# Designing a minibinder against flagellar FliJ

The target was the bacterial flagellar protein FliJ.

Target sequence: MATDYKALIRIRQWDLDEQRRQLGQLNAAYTRIEQEIAKLQADYEREQAALAETDFIAAGTFGNYTEGMIKRRNSLQQALKSLDQQIAEKTEEVREAFQEVKKFELAQEELEAAEDARLQRLENIELDDIAVDAHSRRQKAGD

Starting binder sequence: MEIKKYDREFLQSLIEGMREAGNFPTFPNGNEAAARVMARRLAKRELPDEDEDEAAEAVFELIEEVA

In silico complex, binder last:
């Protein structure tokens, strides 16, 4: 019977840390794609505003630019949907690892509480024995 | 809004992992907006039955506590 869960807690904590690291990589990828979409939109709005400031129309060139921007944005949005699913799945794996750590931590706390209670009882017994011995010595000395 | 104890502990673990992975820029110098976006994402995922605005604010407060 295991009397100490500390080694198991350490192993499960390493697994939790690894799962959280992998989730962090997915979160970083998501943020990078969000930033790329925002940049793409800002660049498009800048080009559109620049065209509106002139009476000159380059419709064919801007139409090709718009088509390319739309295709790129759609591709990035599909990547975000894929990452959303991957993040959801990894988060559940992190949750499972987290639950394993908590399970063994609670078991360890119960063991430590039981040991503390046992030691307190032994200390109380020892203190009672000391008092009995002191009483016996006083009675003998009195005679 | 009060987050239930289990959800709070799990969210704190996620936030700690995100901090260690560098997913949150350091407070307070200009990264509050990124933290609020992440707080809303976490709230939608982990507290889906709660009001979105209230849940997002509660998770943002947790991010501040972990920092």
């Amino acid at each position: 019977m295991a009397t100490d869960y500390k080694a198991l807690i350490r192993i499960r904590q390493w697994d939790l840390d690894e799962q959280r690291r992998q989730l962090g990589q997915l979160n970083a990828a998501y943020t990078r794609i969000e930033q790329e979409i925002a940049k793409l939109q800002a660049d498009y709005e800048r080009e559109q505003a620049a065209l509106a400031e002139t009476d000159f129309i380059a419709a064919g060139t801007f139409g090709n630019y718009t088509e390319g921007m739309i295709k790129r944005r759609n591709s990035l949005q599909q990547a975000l949907k894929s990452l959303d699913q991957q993040i959801a799945e990894k988060t559940e794996e992190v949750r499972e690892a987290f639950q394993e750590v908590k399970k063994f931590e609670l078991a360890q706390e119960e063991l430590e509480a039981a040991e503390d209670a046992r030691l307190q009882r032994l200390e109380n017994i020892e203190l009672d024995d000391i008092a009995v011995d002191a009483h016996s010595r006083r009675q003998k000395a009195g005679d | 809004m009060e987050i239930k104890k289990y959800d709070r502990e799990f969210l704190q673990s996620l936030i700690e992992g995100m901090r260690e992975a560098g997913n949150f820029p350091t407070f307070p110098n200009g990264n509050e907006a990124a933290a609020r976006v992440m707080a809303r994402r976490l709230a939608k995922r982990e507290l889906p039955d709660e009001d979105e605005d209230e849940a997002a604010e509660a998770v943002f407060e947790l991010i501040e506590e972990v920092a």

All structures and binding effects described here were predicted by computation, and none was measured.

## The contacts around target Arg95 and Phe98

Trial 1 made the substitution E46M in the binder's second helix, where Glu46 formed a salt bridge with target Arg95. The modelled interaction got weaker than that of the parent, meaning the best design so far. Met46 only grazed target Thr91 and Arg95, probably because a nonpolar side chain offers little to arginine's charged tip.

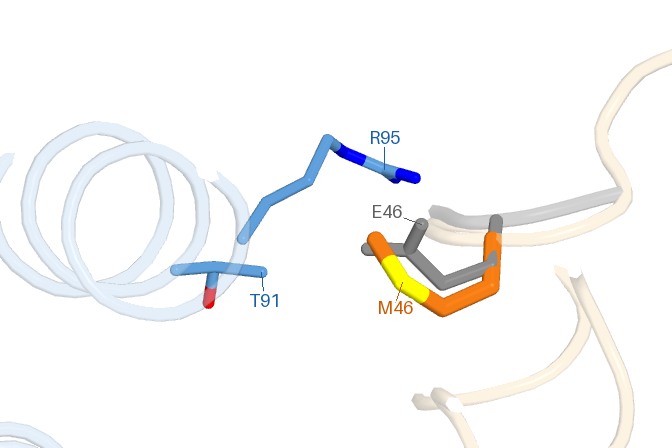
E46M beside target Thr91 and Arg95, with the old side chain gray, the new one orange and the target's residues blue. Dashes in these pictures mark polar contacts in a single prediction; some don't hold up in repeat predictions, and the text doesn't count them.

Trial 2 combined S13L and T26S. Ser13, in the binder's first helix, hydrogen-bonded to target Arg20 and rested against Phe98, while Thr26, in the loop, had no lasting target contact. Predicted affinity was essentially unchanged, and the parent stayed. Leu13 packed against target Leu16, Arg20 and Phe98, and Ser26 remained out of contact. The added packing may simply have offset the lost hydrogen bonding.

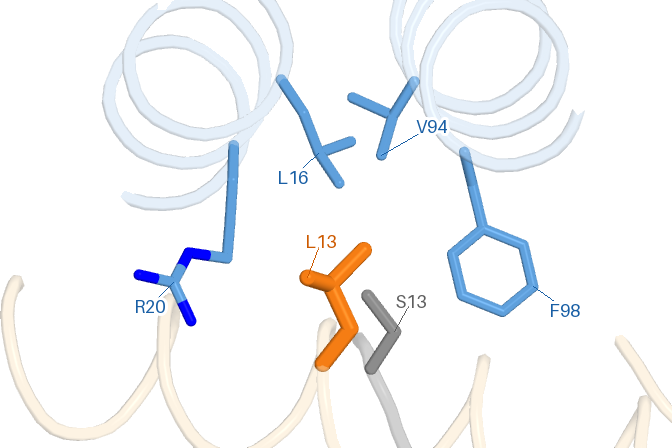
S13L with target Leu16, Arg20, Val94 and Phe98.

Trial 3 paired F10E with S13H. Binder Phe10 lay against target Thr91, Val94, Arg95 and Phe98, one helical turn from Ser13 and its bonds to target Arg20. Predicted affinity fell sharply, and the binder could no longer be placed on the target with confidence. Putting a charge on a largely nonpolar patch is a plausible cause, but the histidine may also have contributed.

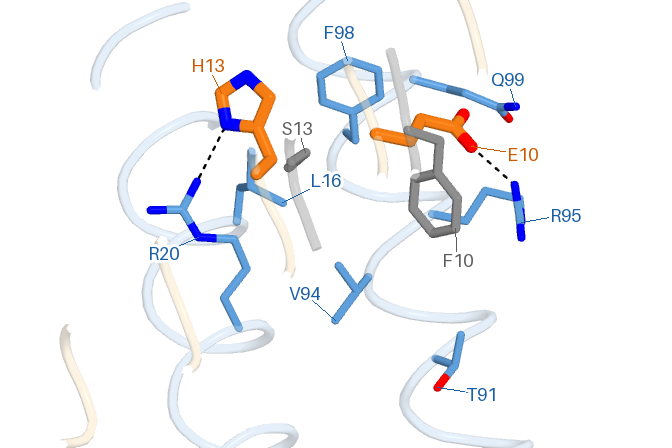
F10E/S13H with target Leu16, Arg20, Thr91, Val94, Arg95, Phe98 and Gln99.

Trial 4 tested S13Y alone, again replacing the serine that touched target Arg20 and Phe98. The modelled interaction got stronger, and this design became the parent. Tyr13 packed against target Leu16, Arg20, Val94 and Phe98. It kept the backbone hydrogen bond with Arg20 and added bonds to Asp17 and to the backbone of Leu16 and Asp17. Tyrosine probably suited this site because its ring covers nonpolar surface while its hydroxyl reaches polar groups beyond.

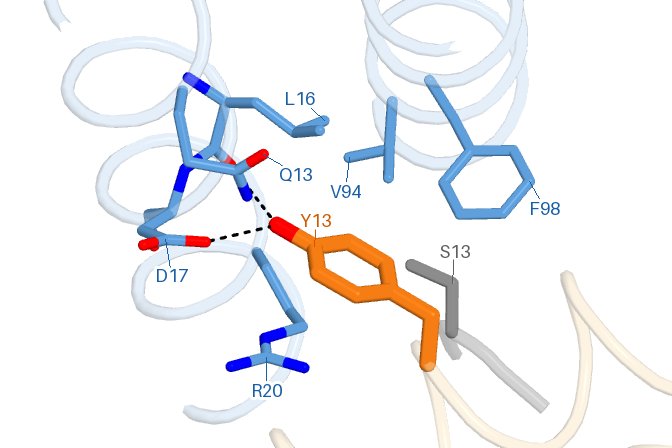
S13Y with target Gln13, Leu16, Asp17, Arg20, Val94 and Phe98.

Trial 5 introduced Y13S/R45A, replacing the tyrosine that reached from target Asp17 to Phe98 and the second-helix arginine that paired with target Asp84. Together they were expected to reduce affinity greatly. Ser13 kept only the backbone bond with target Arg20 and the packing on Phe98, and Ala45 lost touch with the target. Most of the decline may reflect these separate losses adding up, though arginine's share was not isolated.

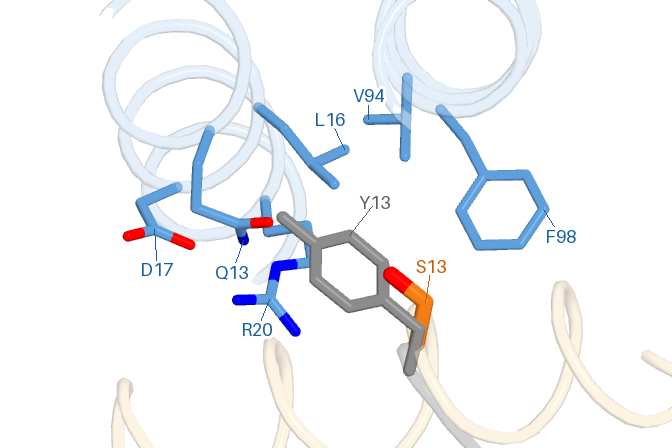
Y13S with target Gln13, Leu16, Asp17, Arg20, Val94 and Phe98.

## The first helix along target Arg20

Trial 6 made G17S/E20N. Binder Gly17 lightly brushed target Arg20, and binder Glu20 formed a salt bridge with it. Predicted affinity fell. Ser17 pressed against the arginine, Asn20 made no stable contact, and binder Tyr13 lost its hydrogen bonds to target Leu16 and Asp17. A new salt bridge from binder Asp7 to target Arg95 did not compensate. The added bulk at position 17 may have shifted the helix and unsettled the tyrosine, but neither substitution was tested alone.

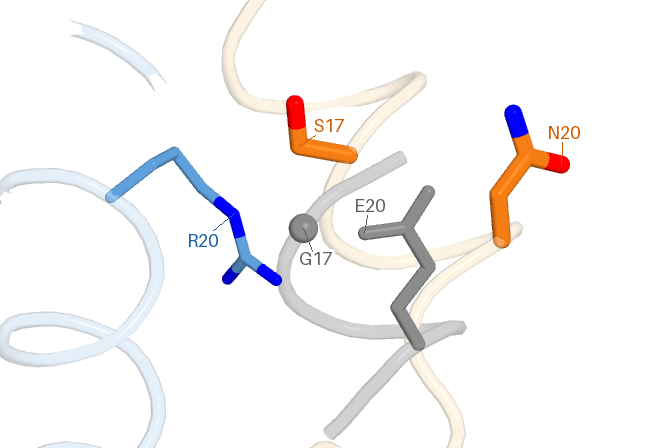
G17S/E20N beside target Arg20.

In trial 7, Y13H changed the ring that packed on target Leu16, Arg20, Val94 and Phe98 and bonded to Asp17. The modelled interaction got much weaker. His13 still touched Leu16, Arg20 and Phe98 and hydrogen-bonded to Arg20, but it lost Val94 and the bonds to Leu16 and Asp17. Being shorter and more polar, histidine apparently could not reproduce tyrosine's fit.

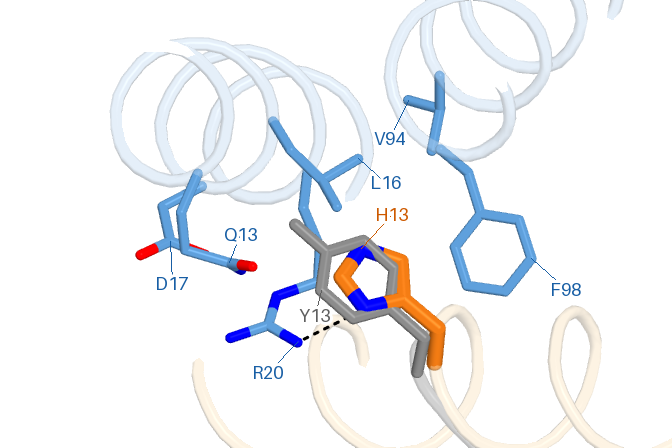
Y13H with target Gln13, Leu16, Asp17, Arg20, Val94 and Phe98.

## The second helix and the loop

Trial 8, E46K, reversed the charge of the binder glutamate paired with target Arg95. This was expected to reduce affinity. Lys46 sat close to the arginine, so repulsion probably replaced attraction. The binder's loop residue Asn23 also lost contact with target Ala28.

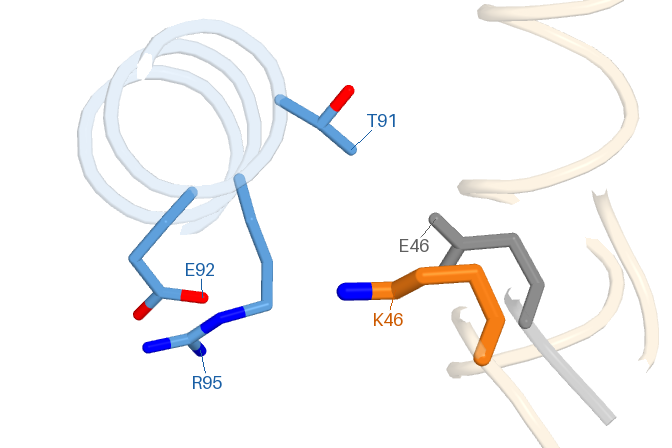
E46K with target Thr91, Glu92 and Arg95.

Trial 9 applied R45K to the binder's salt bridge with target Asp84. Predicted affinity held steady, and the parent was retained. Lys45 formed the same bridge, suggesting that either long, positive side chain could serve here.

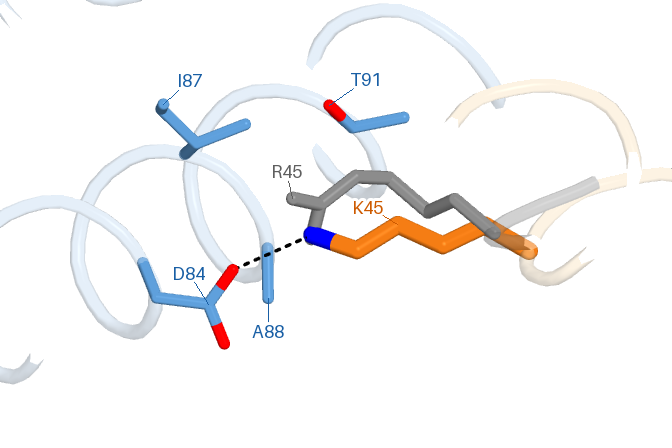
R45K with target Asp84, Ile87, Ala88 and Thr91.

Trial 10 brought in V37R/M38V on the second helix. Binder Val37 had only slight contact with target Glu34, as did binder Met38 with target Asn27 and Thr31. Predicted affinity rose, and both substitutions were carried forward. Arg37 formed a salt bridge with Glu34, while Val38 had no persistent target contact. Target Asn27 also gained packing from binder Met18 and a hydrogen bond from binder Arg41. The new charge pair is an appealing explanation, but the smaller residue at position 38 may have helped its neighbours settle.

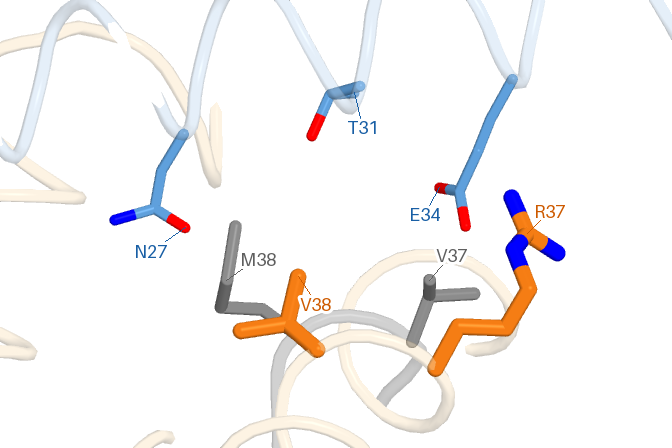
V37R/M38V with target Asn27, Thr31 and Glu34.

Trial 11 made K44R at a second-helix position that did not engage the target. The modelled interaction was about as strong as before, so the parent stayed. Arg44 also found no partner, which likely explains why this conservative exchange mattered so little.

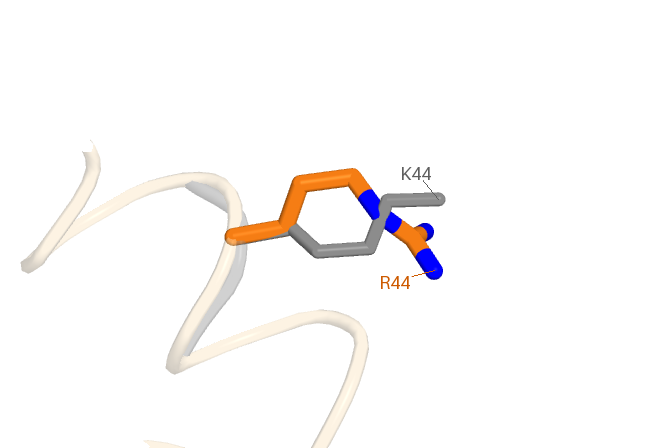
K44R, with no target residue near enough to be drawn.

Trial 12 combined N23V and A34N. In the binder's loop, Asn23 packed on target Asn27 and Ala28 and hydrogen-bonded to Thr31 and the backbone of Gly24 and Ala28. Binder Ala34, in the second helix, had no regular target contact. The pair was expected to enhance affinity, and this design became the parent. Val23 kept the packing but none of the hydrogen bonds, and binder Asn34 just skimmed target Thr31 and Glu34. These contacts do not explain the gain, and neither substitution can be credited alone.

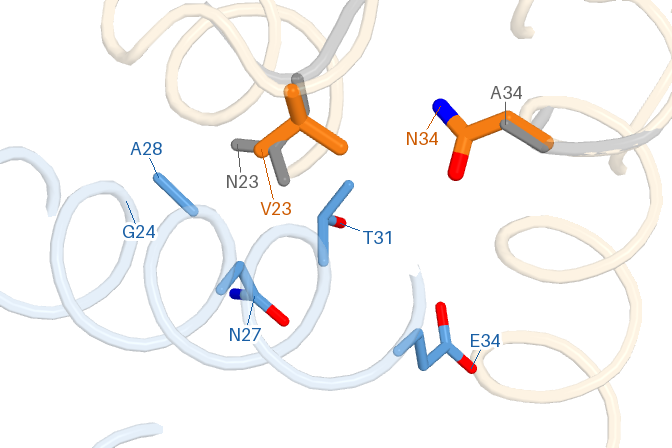
N23V/A34N with target Gly24, Asn27, Ala28, Thr31 and Glu34.

## The polar rim of the interface

Trial 13, E9A/E46Q, removed the charges of binder Glu9 and Glu46, which paired with target Lys102 and Arg95 respectively. Predicted affinity hardly moved, and the parent was kept. Ala9 made only glancing contact with target Phe98, while Gln46 hydrogen-bonded to Arg95, and binder Arg41 gained a salt bridge with target Glu34. Unlike methionine or lysine, glutamine can accept a hydrogen bond from arginine through its side-chain oxygen, which may be all that position 46 required.

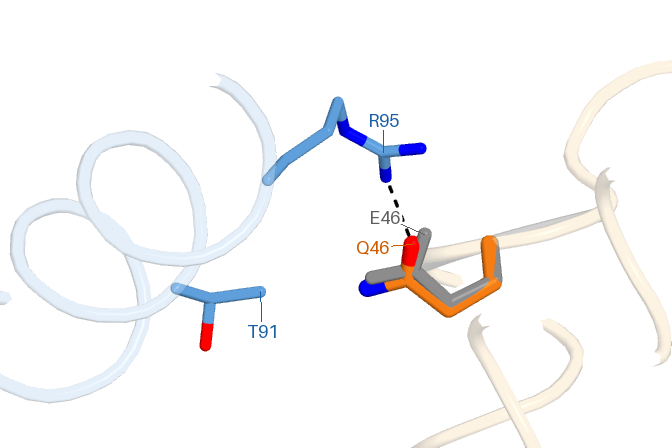
E46Q with target Thr91 and Arg95.

Trial 14 tested Y6F near the start of the first helix, where Tyr6 packed on target Phe98 and Gln99 and hydrogen-bonded to the latter. No appreciable change in affinity was predicted, and Tyr6 stayed. Phe6 preserved the packing without the hydrogen bond, so the hydroxyl seemed to contribute little.

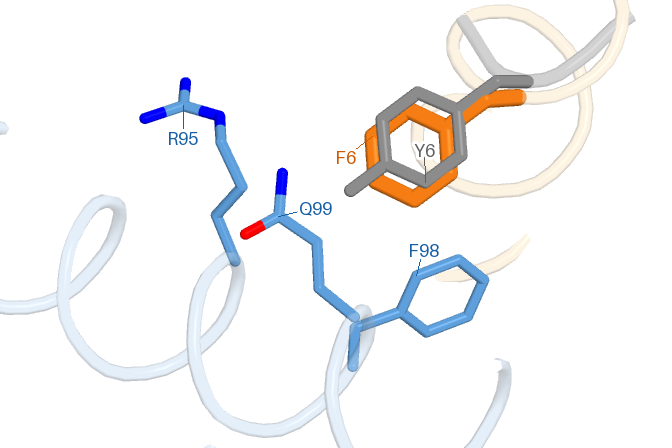
Y6F with target Arg95, Phe98 and Gln99.

In trial 15, E16I replaced a binder glutamate that formed a salt bridge with target Arg20. The modelled interaction remained comparable, leaving the parent in place. Ile16 packed against the arginine, and the bridge from binder Glu20 disappeared as well. Exposed charge pairs compete with water, so they may have been worth no more than the packing that replaced them.

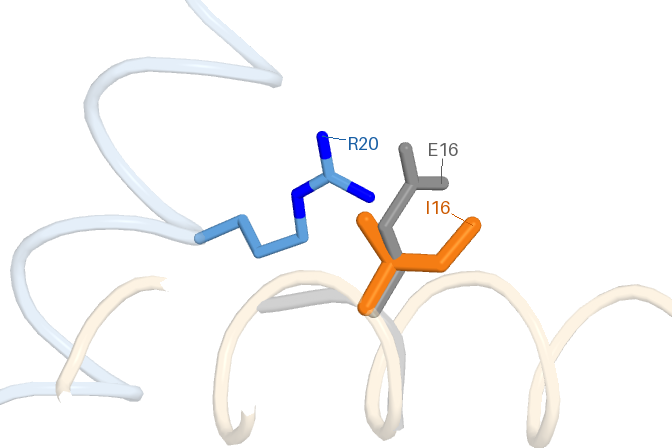
E16I beside target Arg20.

Trial 16 made Y6E/E20Y, changing binder Tyr6, which lay on target Phe98 and Gln99, and binder Glu20, the partner of target Arg20. Predicted affinity stayed level, and neither substitution was adopted. Glu6 did not hold on to the target, and Tyr20 only brushed Arg20. Both original contacts therefore looked dispensable, which also suggested that the lost salt bridge alone did not account for trial 6.

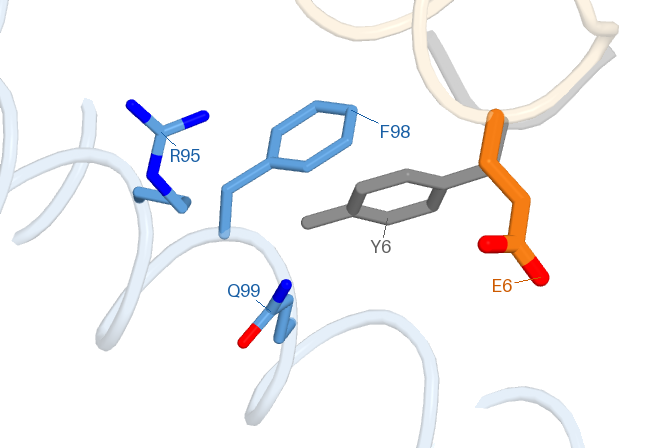
Y6E with target Arg95, Phe98 and Gln99.

## The groove between the target's helices

Trial 17 paired F10H with E16V. Binder Phe10 covered target Thr91, Val94, Arg95 and Phe98, and binder Glu16 paired with target Arg20. The modelled interaction got weaker. His10 retained only Arg95 and Phe98, and binder Tyr13 also came away from Val94. Val16 packed on Arg20, whose bridge to binder Glu20 was lost. Because the similar E16I had been tolerated, poorer coverage of Val94 with histidine at position 10 is the likelier cause, though it was not isolated.

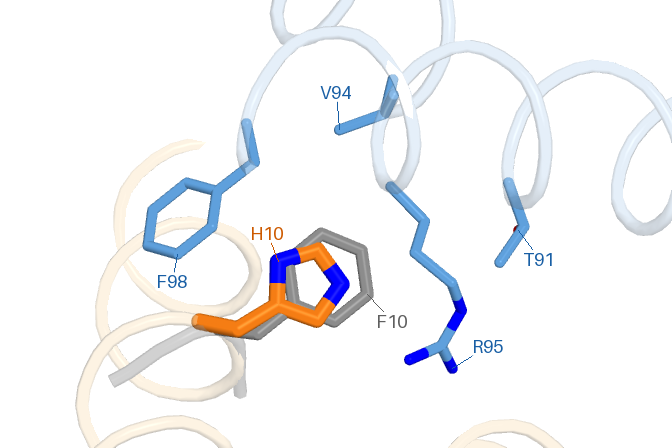
F10H with target Thr91, Val94, Arg95 and Phe98.

Trial 18 introduced Y13S/A21N. Binder Tyr13 spanned the groove from target Leu16 and Asp17 to Val94 and Phe98, and Ala21, late in the first helix, rested on target Gly24. Predicted affinity fell. Asn21 kept the Gly24 contact, whereas Ser13 held only Phe98 and the backbone bond with Arg20. The missing tyrosine probably drove the decline, consistent with trial 4.

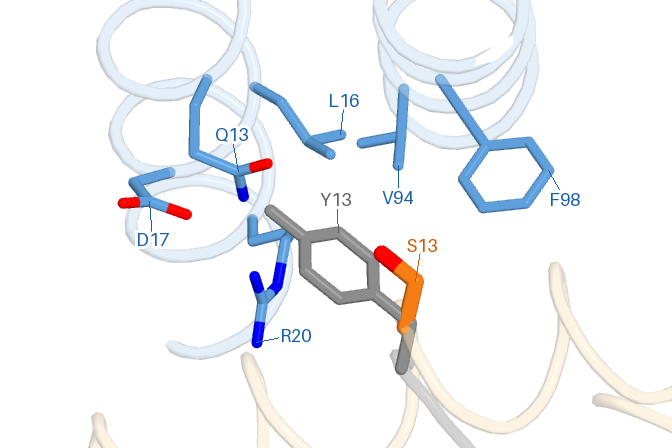
Y13S with target Gln13, Leu16, Asp17, Arg20, Val94 and Phe98.

Trial 19 combined Y13S with R41Q. Alongside the groove-spanning tyrosine, it changed binder Arg41, which hydrogen-bonded to target Asn27 and packed on Tyr30. A large reduction in affinity was expected. Ser13 bonded to target Arg20 and touched Phe98, but Gln41 made no durable contact. The drop exceeded that of trial 18, hinting that the long arginine provided real support, although R41Q was never tried alone.

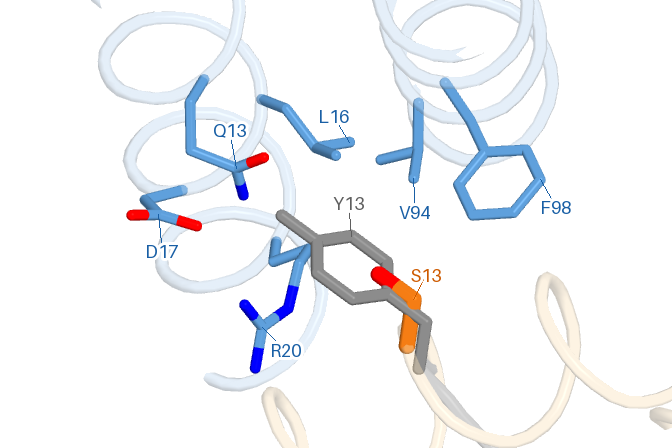
Y13S with target Gln13, Leu16, Asp17, Arg20, Val94 and Phe98.

## What FliJ wants from a binder

The best design overall came from trial 12 and carried S13Y/N23V/A34N/V37R/M38V. Its interface was modelled with confidence, and its predicted affinity was far above that of the starting design.

Final binder sequence: MEIKKYDREFLQYLIEGMREAGVFPTFPNGNEANARRVARRLAKRELPDEDEDEAAEAVFELIEEVA

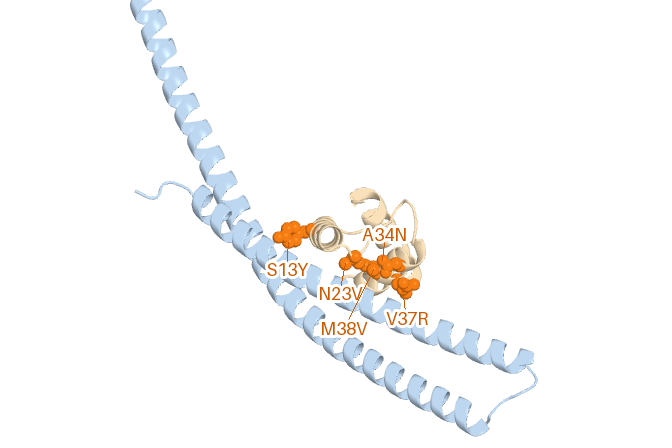
The whole final complex, with the target pale blue, the binder pale orange and the side chains that differ from the start shown as orange spheres.

Above all, the predictions favored large aromatic residues on the binder's first helix. Tyr13 had the clearest support, packing between target Leu16, Arg20, Val94 and Phe98 while hydrogen-bonding to Asp17. Phe10 covered the adjoining patch around target Val94 and Phe98.

On the second helix, they favored polar side chains matched to the target: arginine at position 37 for Glu34, arginine at 41 for Asn27 and Tyr30, arginine or lysine at 45 for Asp84, and glutamate or perhaps glutamine at 46 for Arg95. Val23, Asn34 and Val38 belonged to favored pairs, though their individual worth remained unknown. Binder positions 6, 9, 16, 20 and 44 each tolerated at least one change.

The predictions argued against serine or histidine at binder position 13 and against methionine or lysine at 46. With less certainty, because these came in pairs, they also disfavored polar or charged residues at 10, shortening Arg41 or Arg45 to a neutral residue, and the G17S/E20N combination beside target Arg20.